Side-chain changes in a minibinder against a Paludibacter putative signal transducing protein

The site on this putative signal transducing protein from Paludibacter posed a problem of mixed chemistry. Its largely helical surface set aromatic rings and leucines among amides and charged groups, so a binder had to cover greasy patches without stranding the polar atoms beside them.

Target sequence: MQNKEHAVEAYAGTLWEAQLIQSLLENAEIESYLVNALLNAYAFNPSIAGNVKVMISSNDVDQATIIINDYYTNKQKEDTMG

Starting binder, a 75-residue minibinder: SLLSKLLSPEEKEQITRNAMAEMKDATSGLPILIRMVAEKAPKASEEQKKRDIRMIAKFIQRMINRAIEVDDALN

A model of the two together, with the target as the first chain:
Amino acid sequence: MQNKEHAVEAYAGTLWEAQLIQSLLENAEIESYLVNALLNAYAFNPSIAGNVKVMISSNDVDQATIIINDYYTNKQKEDTMG
Amino acid sequence: SLLSKLLSPEEKEQITRNAMAEMKDATSGLPILIRMVAEKAPKASEEQKKRDIRMIAKFIQRMINRAIEVDDALN
Repeated sequence: MQNKEHAVEAYAGTLWEAQLIQSLLENAEIESYLVNALLNAYAFNPSIAGNVKVMISSNDVDQATIIINDYYTNKQKEDTMG
Repeated sequence: SLLSKLLSPEEKEQITRNAMAEMKDATSGLPILIRMVAEKAPKASEEQKKRDIRMIAKFIQRMINRAIEVDDALN
């Protein structure tokens, strides 16, 4: 029996970084949606709001993983002082 | 704005603090996007170049829209 398509969490963290990752996925024509984004935008206590999550189709996991790994590689290059 | 009339001074202060943190993080994100686009540019098709520029433009527009939302909430 073939695995059914379902939603998978590709990222969890800050609203800003979740939106950045969502933009990268959209650029590669991978659909995604955010969970908990509105609560995080207006939360007074970050502990109550929890992480913002980027959700994708299970069919896109391999491609999304490549994109997200590339993002982290470039993020680390920008964080290096030299 | 109507939202500004519904928010307490404490709520406005927290929204400002969160927005400043968000803008700081977003400012660090823009160089990351540019690096990723620049690395692929020598081999990118014309259509890919258009998509990459559009992605950067949309990111910048989102930062502007968020700042406007914060301004509206405070005033």

All structures and binding effects described here were inferred by computation, not observed. The binder met the target with its second and third helices. Each variant was built on and compared with the reference, meaning the best design so far, initially the starting binder.

With A26V+D52T, the binder was predicted to grip the target more loosely than the reference did. Binder A26 had rested against target W16, and binder D52 had hydrogen-bonded to target N27. The variant could not be placed reliably, and the pairing left it unclear which change mattered.

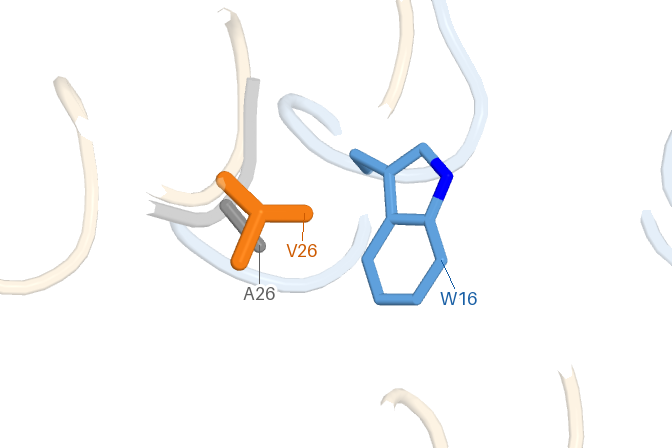
A26V beside target W16, with the old side chain gray, the new one orange and target residues blue. Each close-up shows one of several predicted models, with close polar atoms joined by dashes; the text follows the consensus of the predictions, so the two can differ.

For this binder, E22W was binding-neutral in the prediction. The second-helix glutamate had touched target W16; tryptophan also reached target L15 and hydrogen-bonded to Q19. Binder D25 gained a hydrogen bond to target W16, while binder A26 lost touch with that ring. The wider footprint brought no evident benefit, and the reference stayed.

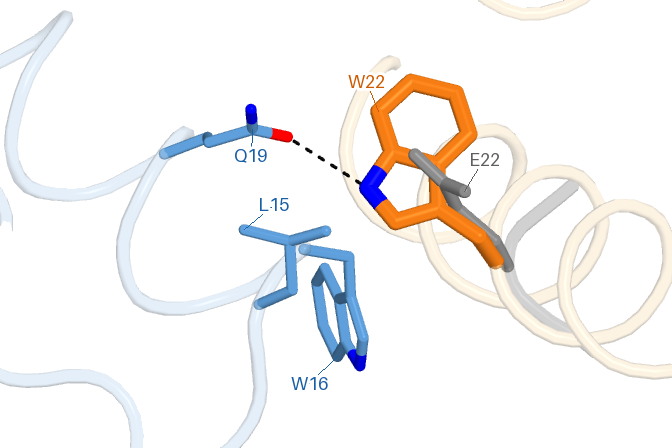
E22W with target L15, W16 and Q19.

The short version for D52T alone was likely worse binding. No dependable complex emerged, so this third-helix change was harmful without A26V. Threonine, branched and uncharged, probably could not reproduce the aspartate's hydrogen bond to target N27.

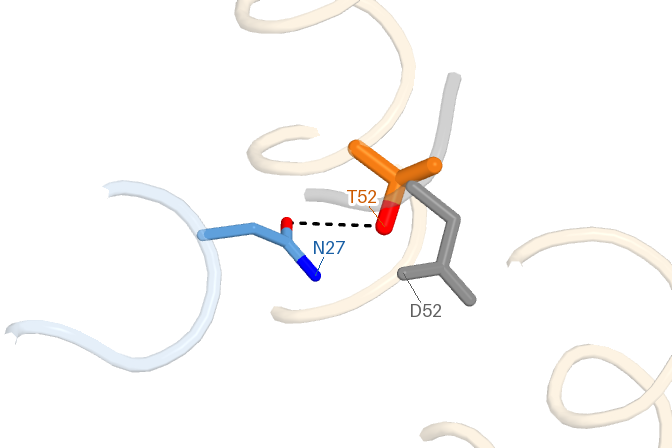
D52T beside target N27.

Variant R51F+R66Y was predicted to lower affinity. In the third helix, binder R51 had formed a salt bridge with target E29 and a hydrogen bond to the backbone of N27, while binder R66 only grazed target A41. Phenylalanine could supply neither polar interaction, but with both changes present and the docking uncertain, that explanation remained tentative.

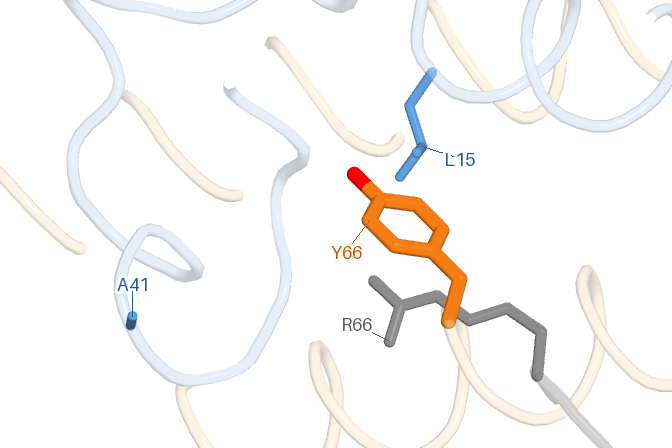
R66Y with target L15 and A41.

The computed outcome for E11F+R35F, compared with the reference, was a loss. Binder E11 had leaned on target F44, and binder R35 had lain along target N74, K77 and E78, pairing with the charge of E78. Removing that salt bridge may have contributed, although neither change was isolated and the new arrangement was unresolved.

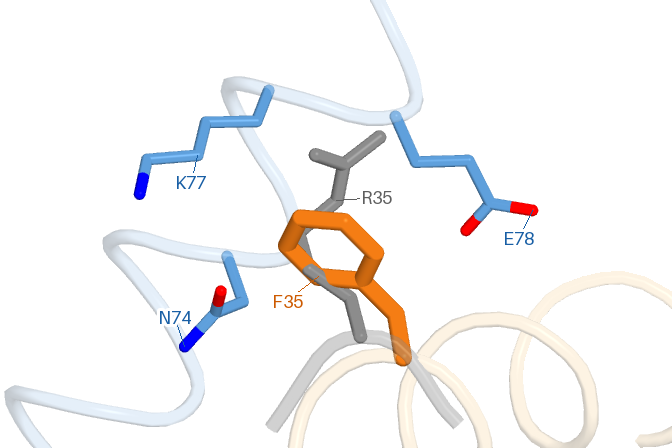
R35F with target N74, K77 and E78.

Once L33H+M36L was made, the modelled grip became far looser. Both original second-helix residues had covered target L24, with the methionine extending to D70, Y71 and N74. A polar ring and a shorter, branched chain may have fitted this patch poorly, but no trustworthy complex was available to separate their effects.

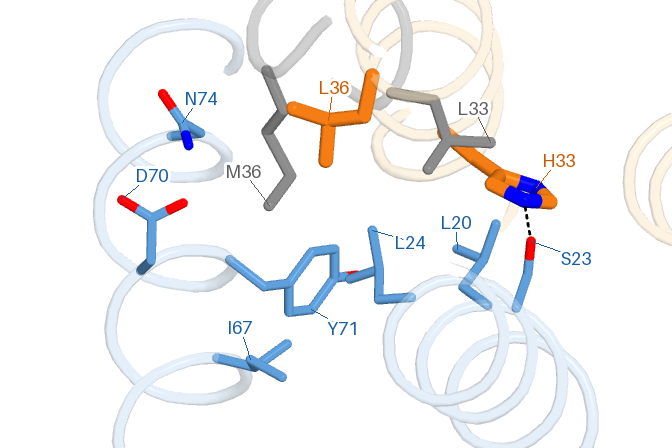
L33H+M36L with target L20, L24, D70, Y71 and N74.

A19F+D25E was predicted to help binding. Binder position 19 made no steady target contact before or after. Binder D25 had touched target W16; the longer glutamate kept that contact and hydrogen-bonded to target T14, despite approaching the like charge of E17. Binder M23 and R62 now met target W16 and binder I15 met target F44, while binder N18 lost its hydrogen bond to the backbone of target A43. Extra reach was a plausible benefit, but an indirect contribution from F19 could not be excluded. Both changes entered the reference.

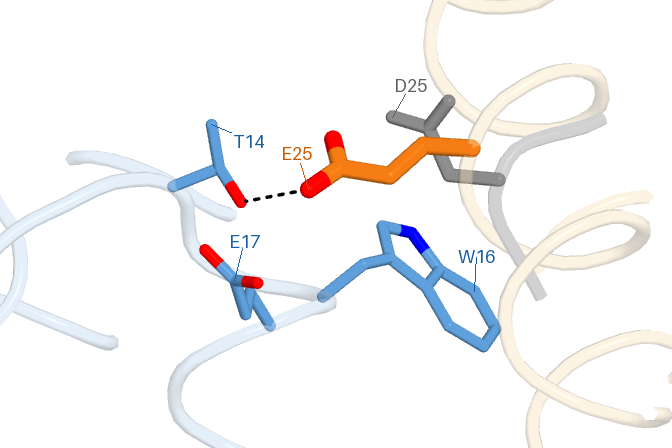
D25E with target T14, W16 and E17.

For R62L, the forecast was better binding. The third-helix arginine had contacted target W16 and Q19, whereas leucine touched only W16. A compact hydrocarbon may have suited the tryptophan's surroundings better than a long, charged chain. This change was carried forward.

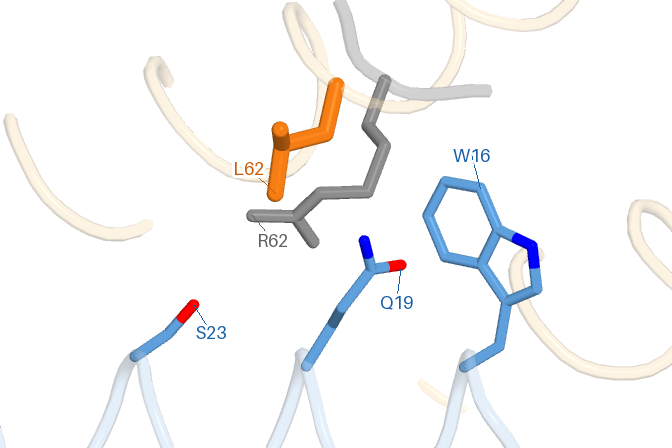
R62L with target W16, Q19 and S23.

Variant M36D was predicted to lower affinity sharply. It had no convincing bound position. Aspartate probably gave up the methionine's reach across target L24 and Y71 while bringing a negative charge near target D70.

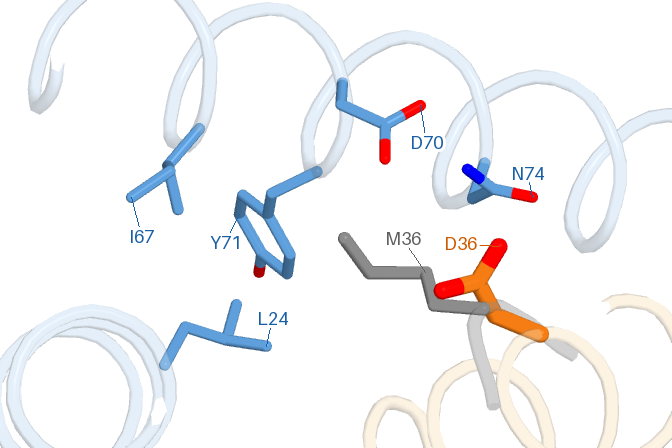
M36D, laid onto the earlier design's pose, with target L24, D70, Y71 and N74.

The expected outcome for E22M+I32K was a large loss against the reference. Binder E22 had touched target W16, and binder I32 had nestled among target Y71, N74, K75 and E78. Lysine near target K75 was a plausible liability, especially as position 22 had tolerated tryptophan, but the uncertain complex and paired changes prevented a firm assignment.

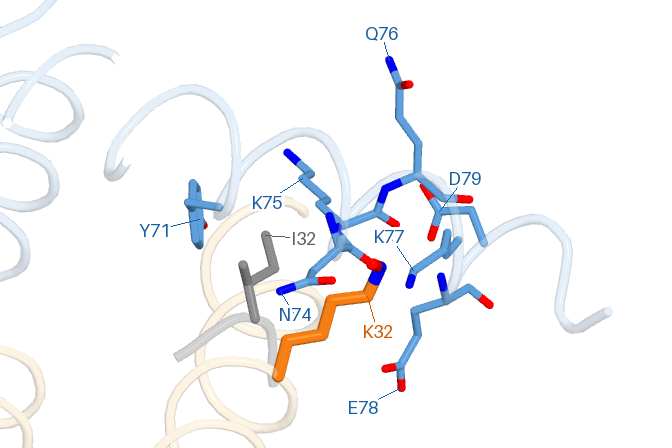
I32K with target Y71, N74, K75 and E78.

With I15M+F59S, the predicted hold on the target was much weaker. Binder I15 had contacted target F44, and binder F59, in the third helix, had spanned target W16 and L20. Serine would leave much of that greasy surface uncovered. This was only a candidate explanation, since I15M came with it and the binder's placement was unreliable.

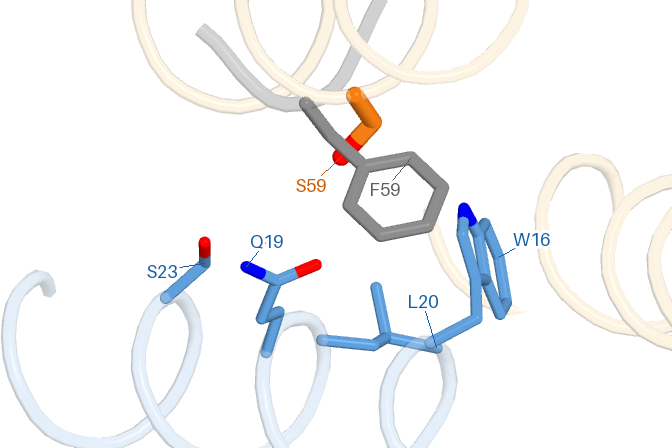
F59S with target W16, Q19, L20 and S23.

L33V greatly hindered binding in the model. Valine still touched target L20 and L24, as leucine had. Elsewhere, binder Q14, P31 and R35 lost contact with target F44, E78 and N74 respectively, while binder F59 gained target Q19. The shorter side chain may have shifted the helix, though the contacts alone did not explain so large a drop.

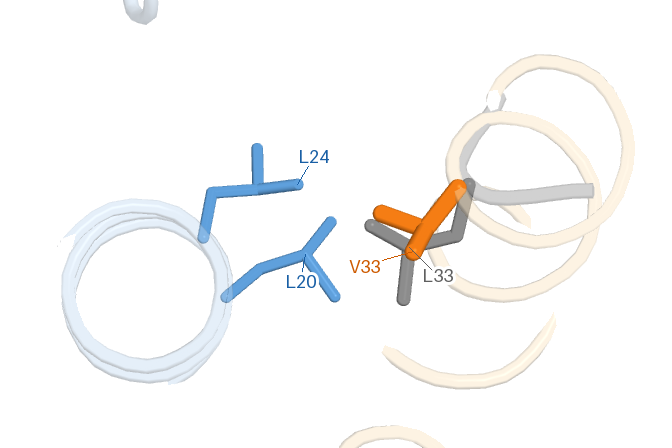
L33V with target L20 and L24.

In short, E22L+A26M likely meant much worse binding. Both positions still touched target W16, but binder M23 lost that contact, binder E25 no longer rested on target T14, and binder I15 left target F44. Crowding around the tryptophan might have displaced these neighbors, though neither change was tested alone.

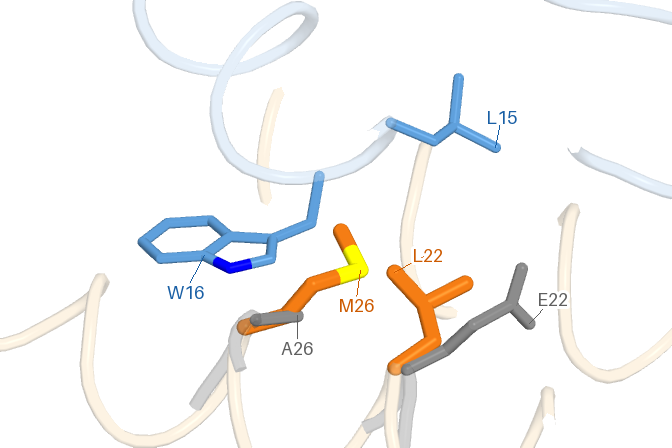
E22L+A26M with target L15 and W16.

Variant M55Y was classed computationally as strongly affinity-lowering. The third-helix methionine had fitted against target S23, L24 and N27. No credible complex formed with tyrosine, whose broad, rigid ring may have been unable to follow the same contour.

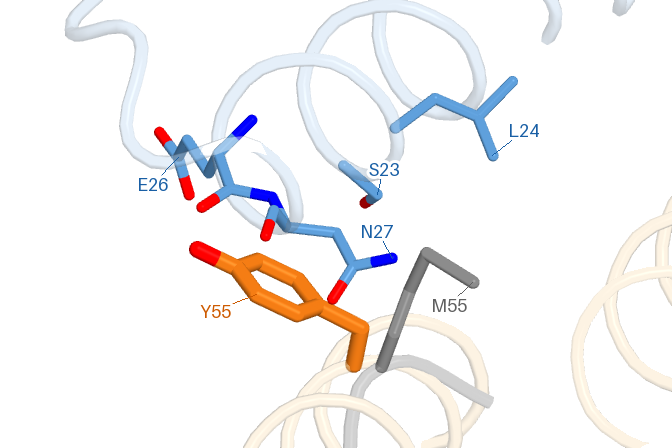
M55Y with target S23, L24, E26 and N27.

Relative to the reference, the predicted outcome for Q14L was a wash. Leucine rested on target F44 as the second-helix glutamine had, and binder E69 gained a hydrogen bond to target Y42. Greasier chemistry beside this loop offered no apparent advantage, and the change was not kept.

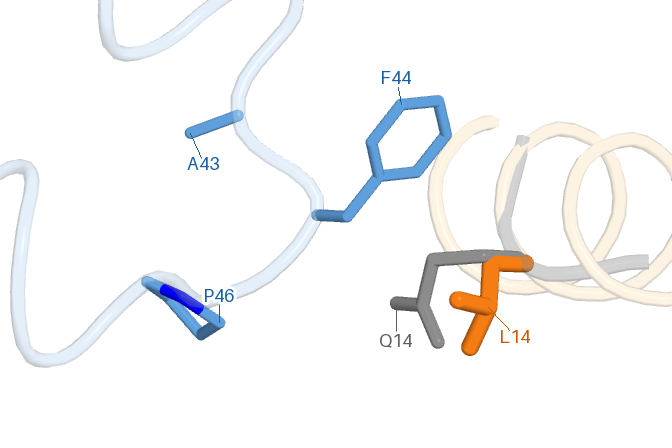
Q14L with target A43, F44 and P46.

Once Q14E was made, the binder was expected to grip about as tightly as the reference. Glutamate only brushed target F44 and N45, while binder Q48 gained a hydrogen bond to target N27 and binder L62 reached target Q19. Position 14 appeared permissive, and glutamine stayed.

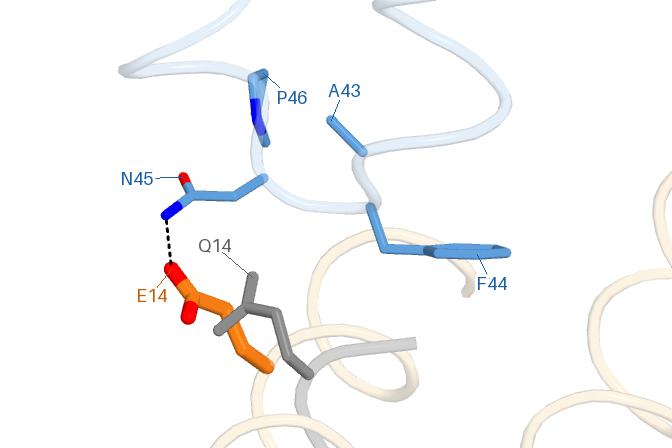
Q14E with target A43, F44, N45 and P46.

For this binder, M36T was predicted to hinder binding severely, and its placement was again doubtful. Threonine lacked aspartate's charge, so repulsion could not account for both results. Every replacement tried here was shorter than methionine, suggesting a need for flexible, nonpolar reach between target L24 and Y71.

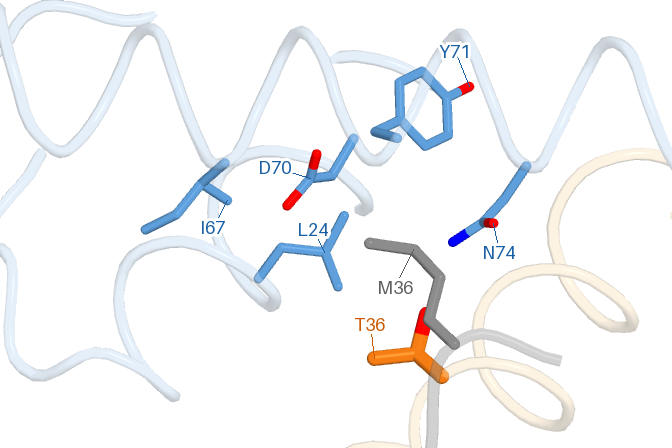
M36T with target L24, D70, Y71 and N74.

The short version for G29L was likely better binding. The second-helix glycine had scarcely reached target L20; leucine lay against target W16, E17 and L20. Binder E22 gained a hydrogen bond to target W16, while binder P31 lost target E78. Leucine probably filled an empty space and may also have steadied the helix. The variant became the reference.

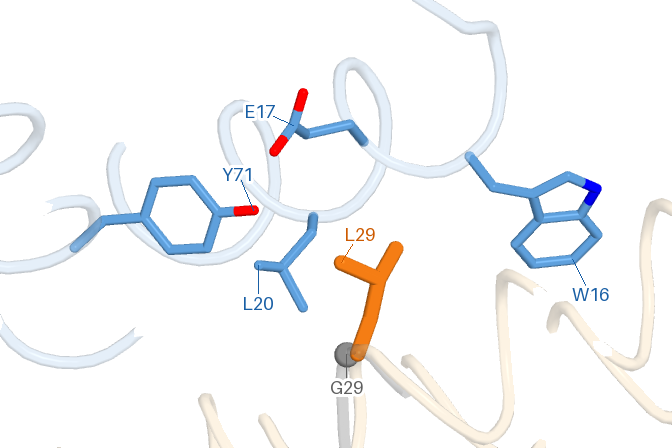
G29L with target W16, E17, L20 and Y71.

Variant L62F was predicted to reduce affinity. Phenylalanine touched target W16 and Q19, as leucine did in this reference, but binder L33 lost target L24 and binder E39 moved away from the like charge of target D70. Together with the arginine result, this suggested that position 62 favored modest size as well as nonpolar character.

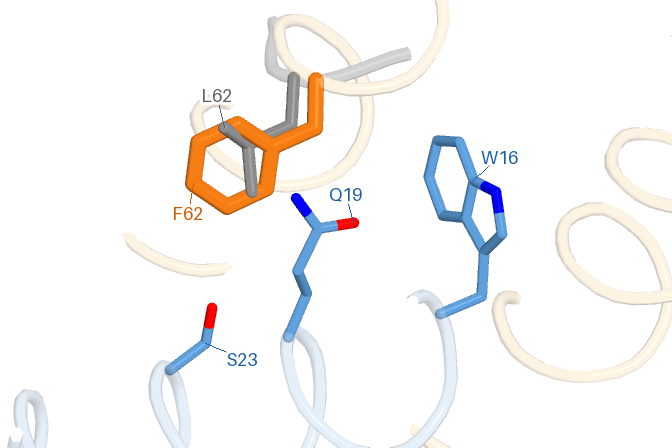
L62F with target W16, Q19 and S23.

The best design overall carried A19F+D25E+G29L+R62L. It had a confidently modelled interface and was predicted to bind far better than the start.

Final binder: SLLSKLLSPEEKEQITRNFMAEMKEATSLLPILIRMVAEKAPKASEEQKKRDIRMIAKFIQLMINRAIEVDDALN

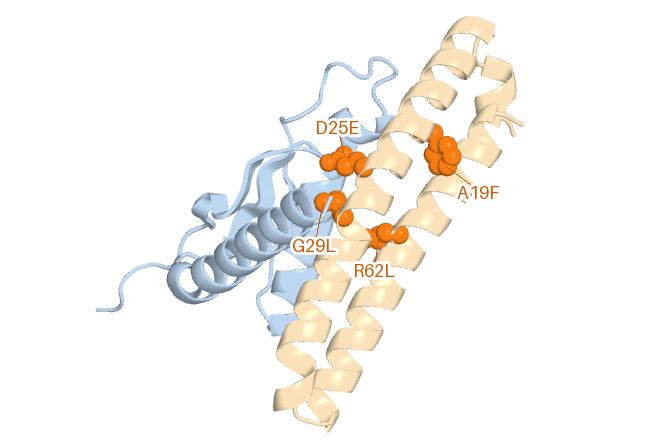
The whole final complex, with the target pale blue, the binder pale orange and side chains that differ from the start as orange spheres.

Taken together, the predictions favored closely fitted nonpolar cover over target W16, L20, L24 and Y71. That meant leucine at binder positions 29, 33 and 62 and flexible methionine at 36 and 55. Binder F59, I32 and the small A26 also sat on this surface, though they were changed only in pairs.

Around that core, the favored design kept binder D52 toward target N27 and, on less direct evidence, binder E25 toward target T14. Binder R35, E39 and K40 formed salt bridges with target E78, K77 and D70 respectively. Binder position 14 tolerated varied chemistry, and 22 accepted tryptophan without gain. The predictions argued against shortening 33 or 36, putting aromatic rings at 55 or 62, and trading the aspartate at 52 for threonine. Added bulk was most clearly rewarded where glycine had left room for it.